# Designing a nanobody against a TrkA C-terminal domain-containing protein

Our target is a TrkA C-terminal domain-containing protein from Actinomycetes.

Target sequence, possibly one domain of the protein: MGERVAHRVTGRMLDFIEFEDDYAMVKTRAPAEAVGMPLDQSRLRSKYGVTVVGVKRPGEGFSYATADTVINRGDVVILAGRTSEVERVADLT

Starting nanobody, numbered sequentially along the chain: DVQLVESGGGLVQPGGSLRLSCAASESLFNIPVMAWYRQGPGEQRELVAVIWFEGFAIYADSVKGRFTISRDNAKNMVYLLMSNLRPEDTAVYYCNRNRRAPWGQGTQVTVSS

Structure prediction before any mutation:
Amino acid sequence: MGERVAHRVTGRMLDFIEFEDDYAMVKTRAPAEAVGMPLDQSRLRSKYGVTVVGVKRPGEGFSYATADTVINRGDVVILAGRTSEVERVADLT
Amino acid sequence: DVQLVESGGGLVQPGGSLRLSCAASESLFNIPVMAWYRQGPGEQRELVAVIWFEGFAIYADSVKGRFTISRDNAKNMVYLLMSNLRPEDTAVYYCNRNRRAPWGQGTQVTVSS
Repeated sequence: MGERVAHRVTGRMLDFIEFEDDYAMVKTRAPAEAVGMPLDQSRLRSKYGVTVVGVKRPGEGFSYATADTVINRGDVVILAGRTSEVERVADLT
Repeated sequence: DVQLVESGGGLVQPGGSLRLSCAASESLFNIPVMAWYRQGPGEQRELVAVIWFEGFAIYADSVKGRFTISRDNAKNMVYLLMSNLRPEDTAVYYCNRNRRAPWGQGTQVTVSS
């Protein structure tokens, strides 16, 4: 916990929120391994247990994600899942 | 630490509306995400709605379509517009930037016929 706060303070404002049952949502850059394919094919859920709930393309507003959404390099996403996994995926980007 | 003061609660009949306000002691330009939580009698505090700096919002299923979260970054205010209120919405409502940050006093919403 202290490491997360220190890490984020050095380079970024905190862009995540925790809620009940050790779950969180984080705004982060699109994970490279999910770029260029529909979200249901990205394996983010099967591999990390995280779901993309929102996507923002450069120059556009956020929209809600669906299984058919394709994320691109440079997109910003909002991830939801268990806190440790959401943080792990956000750190890979 | 950011101090947060909730207001706007009250007693309302089912089907009624209220707007809750949250005044922040620091600039919301430095707080990328804000949320409303609520705690009913004997229950755990639960997330109600989240809003990011860019205005994107996510809602708990129980309030989706009835509640609207918004933020005015220039005025350091976060709002929760509650419509079509139900007795199940009775709770103390809190705003916060994170579940682990210090909580304010909250504002009581009571929905009763």

The structures and outcomes we discuss are a model's predictions, plausible but untested by experiment.

## The binding loops and the target's strands

We begin with I31F and F56Y. The binder's I31, in CDR1, has no lasting contact with the target, while F56, in CDR2, rests against target G54, F62, S63, Y64 and I78. This variant is predicted to bind far worse than the starting design, which remains our incumbent. No reliable bound arrangement emerges, so we have no new contacts to tell us which mutation is responsible.

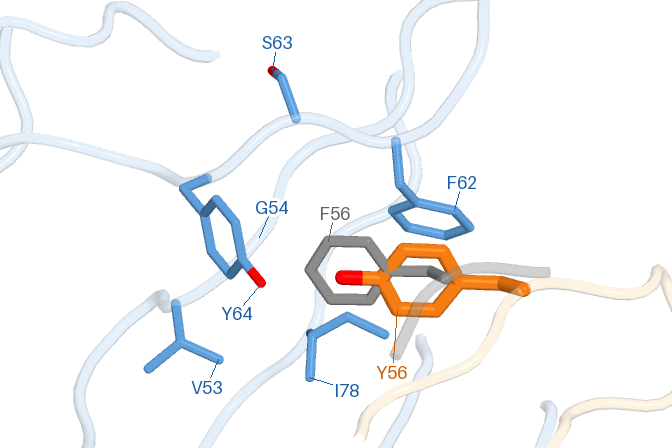
Here is F56Y near target G54, F62, Y64 and I78, with the old side chain gray, the new one orange and target residues blue. Throughout, dashed lines are the polar contacts of just the one model drawn; the text follows the consensus of the predictions, so the two can differ.

Next we pair F56H with R99L. The first mutation changes the same ring, and the second replaces a CDR3 arginine lying against target E18 and F19. Predicted affinity decreases sharply, and the nanobody cannot be placed with confidence. Histidine may be a poor match for the surface that phenylalanine covers, but we cannot separate its effect from the leucine's.

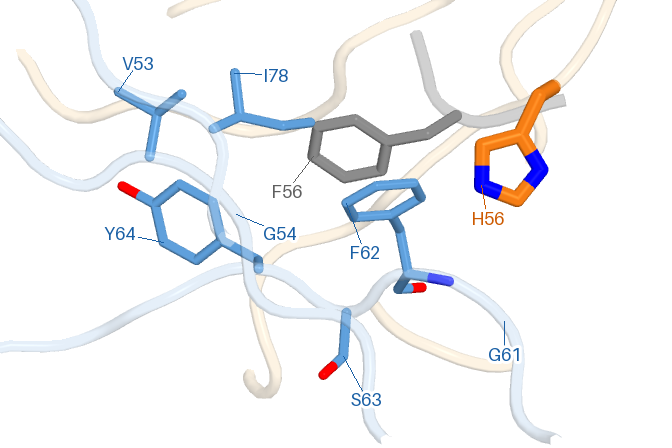
F56H is shown among target V53, G54, F62, S63, Y64 and I78.

Now consider E54Q with R100Y. In CDR2, E54 forms a salt bridge with target K27 and touches target F62. In CDR3, R100 pairs with target E18, though it also sits near the like charge of target R4. The variant underperforms badly in silico, leaving its position on the target uncertain. Both mutations remove a charge that has a partner, so lost electrostatic attraction is a reasonable guess.

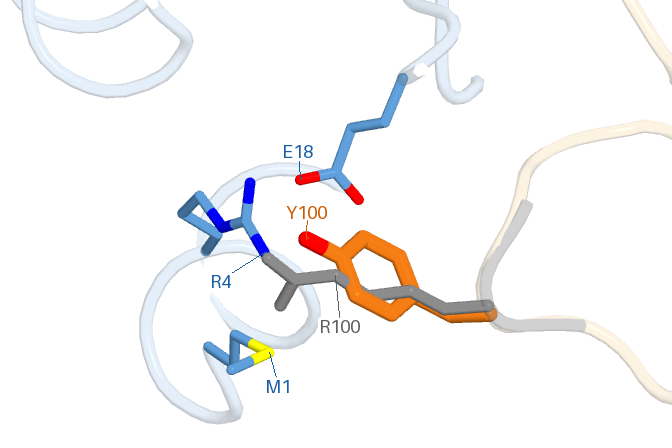
R100Y appears beside target M1, R4 and E18, with the variant overlaid on the incumbent's pose.

What about P32K with I58D? The CDR1 proline touches target D15, and the CDR2 isoleucine lies against target M25 and V53. Together the mutations are predicted to be very harmful, and they yield no trustworthy complex. Pressing a carboxylate against nonpolar side chains usually costs a lot, because it must shed water without gaining a partner. That makes the aspartate a suspect, although the lysine may contribute.

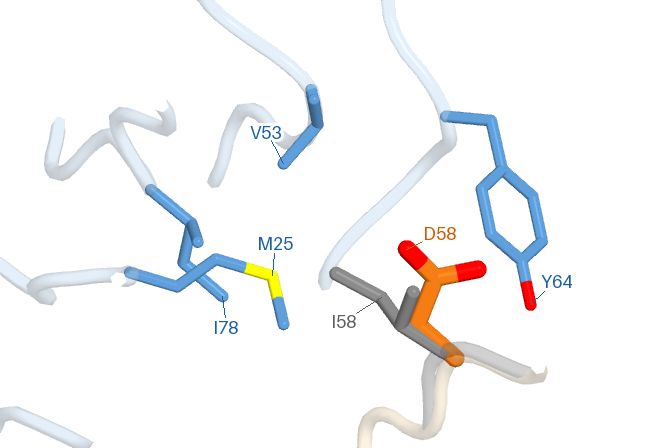
With the variant superimposed on the incumbent's pose, we see I58D near target M25, V53, Y64 and I78.

We turn to M34V with R99I. The binder's M34, in CDR1, makes no consistent target contact, and its R99 lies along target E18 and F19. This variant outperforms the starting design in silico, so both mutations pass into a new incumbent.

V34 still has no regular partner. I99, however, touches target E18, F19 and E20, and its backbone hydrogen-bonds to that of E18. Binder Y37 and V50 gather onto target F19, with V50 leaving target I17. Target E20 loses a hydrogen bond with binder L47, but also moves clear of the like charge on binder E46. Isoleucine favors an extended backbone, which may help it lie alongside the target's strand, though neither mutation is tested alone.

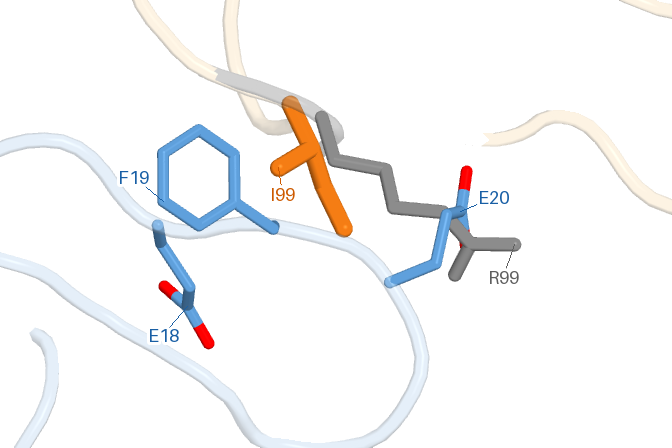
R99I is drawn alongside target E18, F19 and E20.

## Around target D15

Our next mutation is W52M, in CDR2. The tryptophan spreads across target D15, I17, M25, V26, K27 and I78. Predicted affinity decreases steeply, and the model finds no convincing placement. Methionine is hydrophobic too, but its slender, flexible chain probably cannot cover the same surface as a broad double ring.

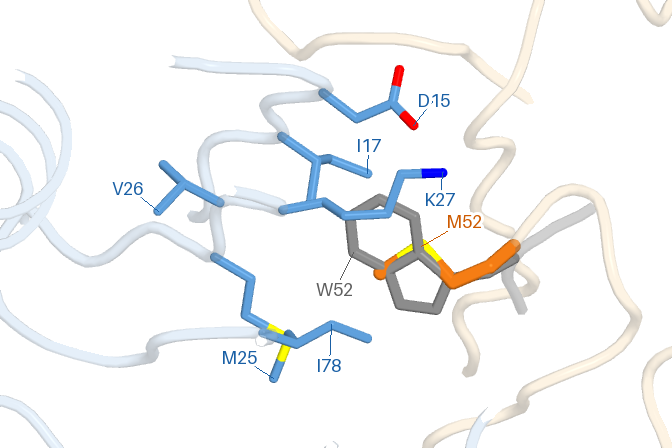
W52M is shown with target D15, I17, M25, V26, K27 and I78.

Back in CDR1, take P32H. In the incumbent, this proline leans on target L14. The variant is predicted to bind better, and we carry H32 forward. The histidine makes a hydrogen bond to target D15, and elsewhere binder E54 gains packing against target K27. The likely advantage is that histidine can donate a hydrogen bond to a carboxylate, which proline cannot do.

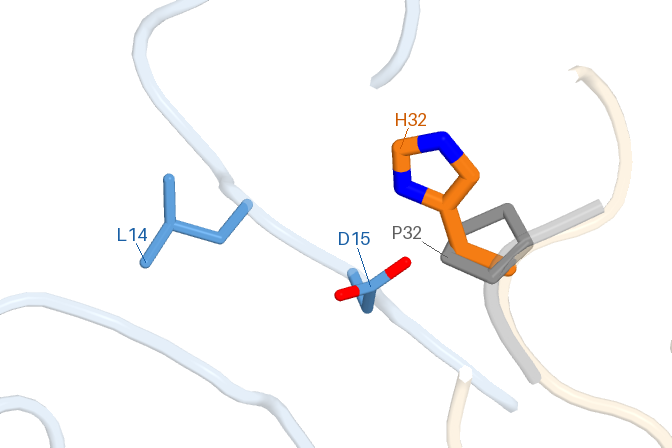
P32H sits beside target L14 and D15.

Now try W52Y, which puts a different aromatic residue in place of the tryptophan spanning target D15, I17, M25, V26, K27 and I78. It underperforms by a wide margin in silico, with no dependable bound structure. Taken with the methionine result, this suggests that the site needs tryptophan's particular size and shape.

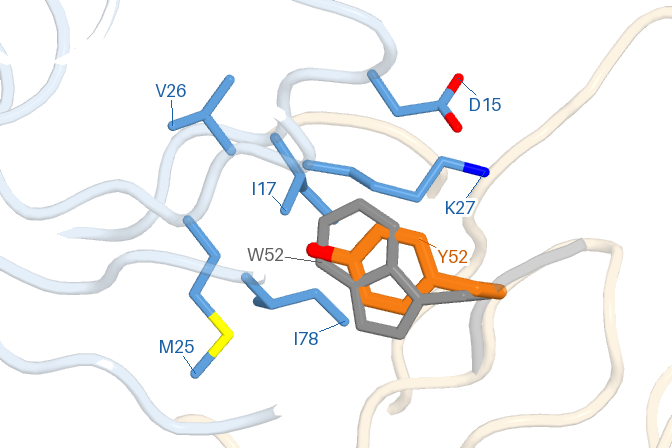
We see W52Y amid target D15, I17, M25, K27 and I78.

## CDR3 and target E18

R100N replaces the binder arginine that forms a salt bridge with target E18. The mutation is predicted to be harmless, but offers no gain, so the incumbent stands. The asparagine hydrogen-bonds to that same glutamate, and binder N98 picks up a bond to its backbone. These neutral interactions may make up for the lost charge pair.

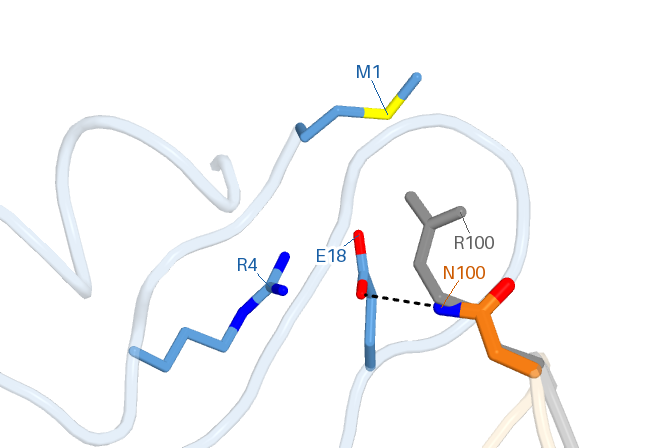
R100N is shown near target M1, R4 and E18.

Next door, I99V shortens the side chain lying along target E18, F19 and E20. Predicted affinity is essentially unchanged, and we keep isoleucine. Valine preserves that packing, as well as the backbone hydrogen bond to target E18. Both residues branch close to the backbone, and isoleucine's extra carbon appears to add little.

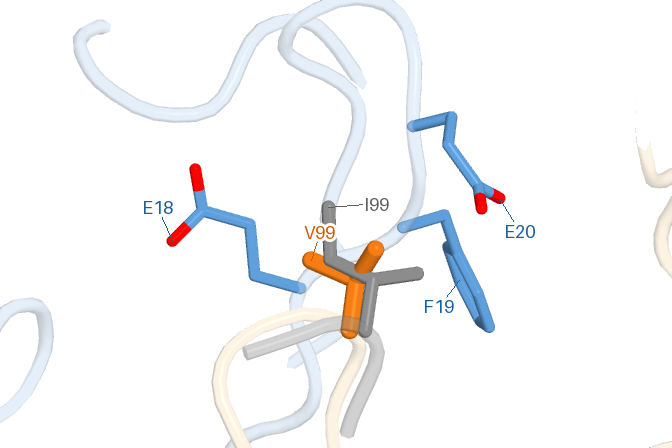
I99V lies next to target E18, F19 and E20.

## CDR2 and the flanking loops

Now we combine F56W with R100Q. The binder's F56 touches target G54, F62, S63, Y64 and I78, while its R100 pairs with target E18. In silico the variant performs about as well as the incumbent, and neither mutation is kept. Glutamine hydrogen-bonds to target E18. The tryptophan stays on target F62 but otherwise shifts to target K27, K56 and V76, while binder I58 reaches target F62 and Y64. This looks like an even exchange of contacts.

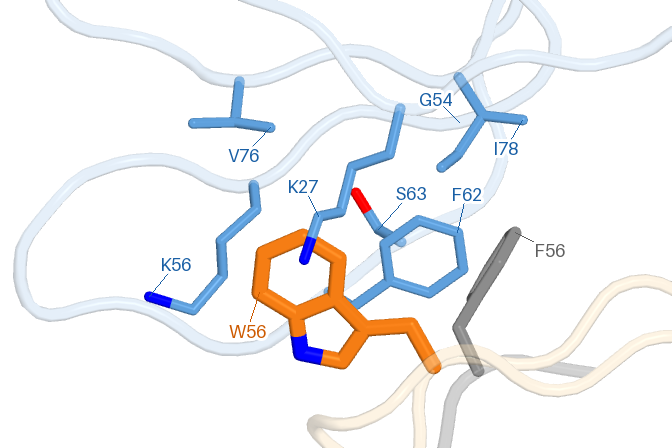
F56W, from the double mutant, appears with target K27, K56, F62 and V76.

What happens with F56W alone, replacing the same ring beside target F62 and Y64? Predicted affinity again holds level, so the incumbent stays. The tryptophan makes the same shift, and binder I58 again reaches the two target aromatics. We can infer that neither mutation in the previous pair masks a large effect of the other.

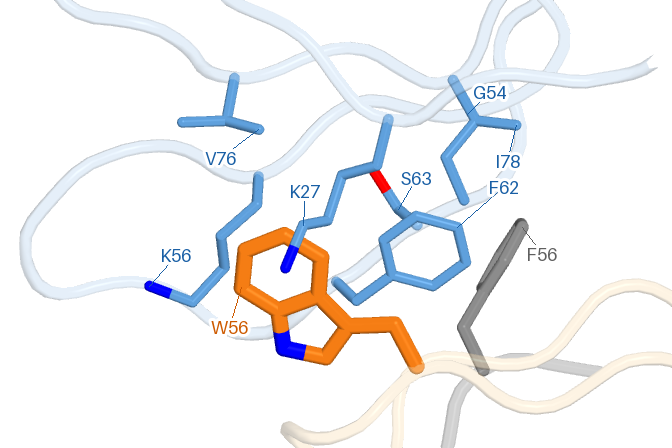
F56W alone is drawn among target K27, K56, F62, V76 and I78.

Next comes H32F with R100S. The binder's histidine hydrogen-bonds to target D15, and its arginine pairs with target E18. This variant is predicted to bind worse. Phenylalanine touches the aspartate but cannot hydrogen-bond to it, and serine finds no lasting partner, although binder N98 bonds to the backbone of target E18. Either lost polar interaction, or both, could explain the decline.

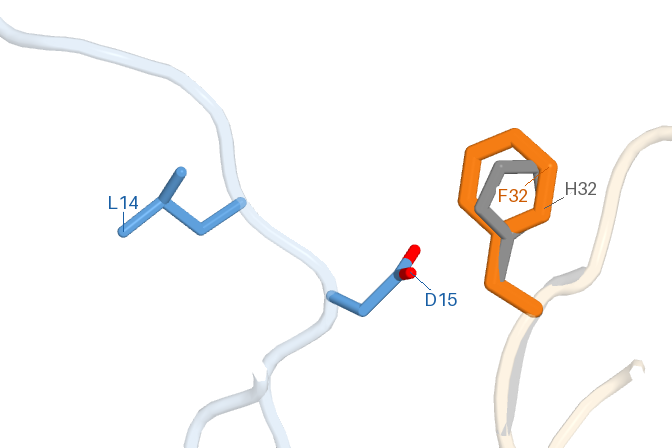
H32F is shown beside target L14 and D15.

A57V changes a CDR2 alanine whose contact is a backbone hydrogen bond with target Y64. Predicted affinity decreases. The hydrogen bond survives, and the only loss we see is between binder F56 and target S63. A branched side chain might disturb the local fit, but the contacts do not really explain this result.

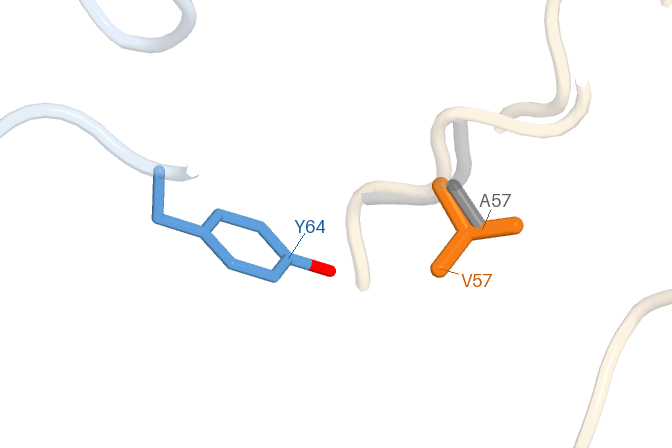
A57V appears next to target Y64.

Now take F56E, which puts a glutamate in place of the ring against target G54, F62, S63, Y64 and I78. The mutation is predicted to be helpful, and the variant becomes our incumbent.

The glutamate still touches target F62, and it forms salt bridges with target K27 and K56. Binder I58 extends onto target F62 and Y64, while binder W52 gains a hydrogen bond to the backbone of target D15 and gives up target I17 and V26. Recall that tryptophan at position 56 reaches the same lysines, with similar rearrangements, for no gain. The comparison points to complementary charge as the likely benefit.

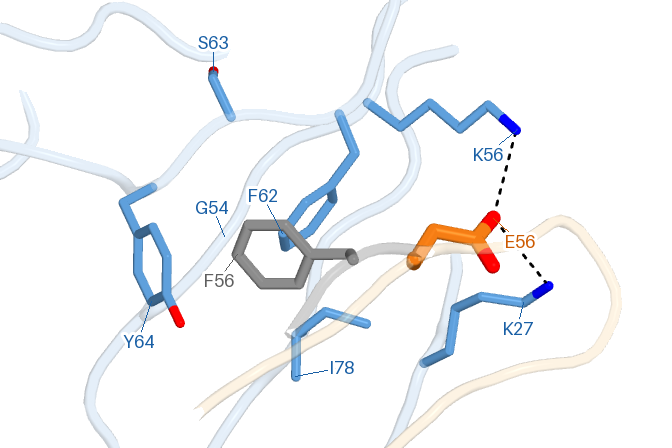
F56E is shown among target K27, K56, F62, Y64 and I78.

On this new background we revisit R100N, again removing CDR3's salt bridge to target E18. The variant is predicted to bind about equally well, and the incumbent keeps its arginine. This time asparagine only grazes the glutamate, while binder I99 regains a backbone hydrogen bond with it that the incumbent lacks. This salt bridge seems dispensable.

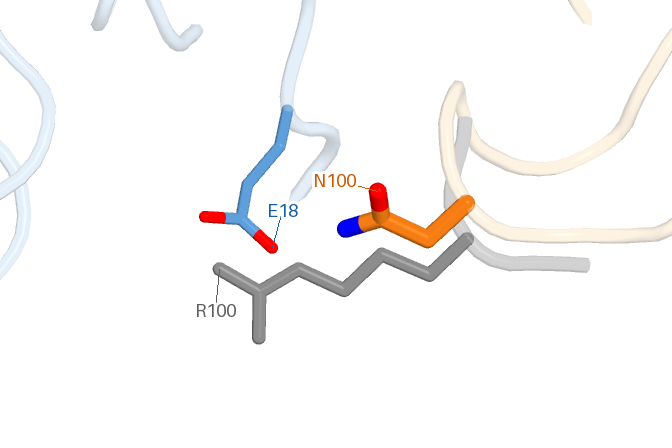
R100N is drawn with target E18.

Consider E54V, in CDR2. In the incumbent, this glutamate forms a salt bridge with target K56. The variant underperforms severely in silico. Valine makes no persistent contact, binder E56 also loses its bridge to target K56, and binder R100 comes near the like charge of target R4. The two glutamates may therefore work together, with E54 helping to hold the loop against the lysines.

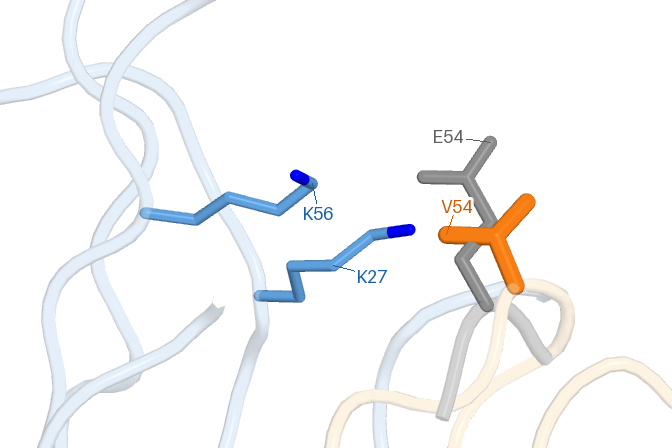
E54V is shown near target K27 and K56.

## The interface as a whole

Our best design carries P32H, M34V, F56E and R99I. It is predicted to bind far better than the starting nanobody, with moderate confidence in the modelled interface.

Its sequence is: DVQLVESGGGLVQPGGSLRLSCAASESLFNIHVVAWYRQGPGEQRELVAVIWFEGEAIYADSVKGRFTISRDNAKNMVYLLMSNLRPEDTAVYYCNRNIRAPWGQGTQVTVSS

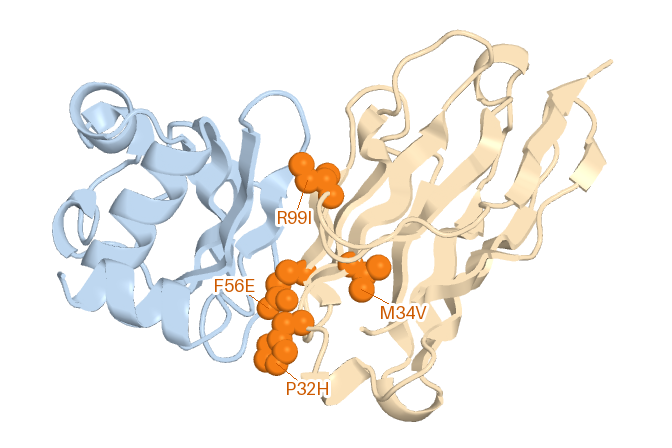
The whole final complex shows the target in pale blue, the binder in pale orange and the side chains that differ from the start as orange spheres.

So what does this target want from a binder? In CDR2, the predictions favor tryptophan at 52, covering target D15, M25, K27 and I78, and glutamates at 54 and 56, facing the target lysines K27 and K56. They also favor a small alanine at 57 and, less directly, a hydrophobic residue at 58 against target M25, V53, F62 and Y64.

In the other loops, they favor a hydrogen-bonding histidine at 32 for target D15, and isoleucine or valine at 99 along target E18 to E20, remembering that R99I arrives together with M34V. Binder Y37, L47 and V50 surround target F19, though no variant tests them. Position 100 accepts asparagine or glutamine as well as arginine.

The predictions argue against methionine or tyrosine at 52 and valine at 54 or 57. Aspartate at 58, glutamine at 54, phenylalanine at 32 and tyrosine or histidine at 56 also deserve caution, although we see each only alongside another mutation.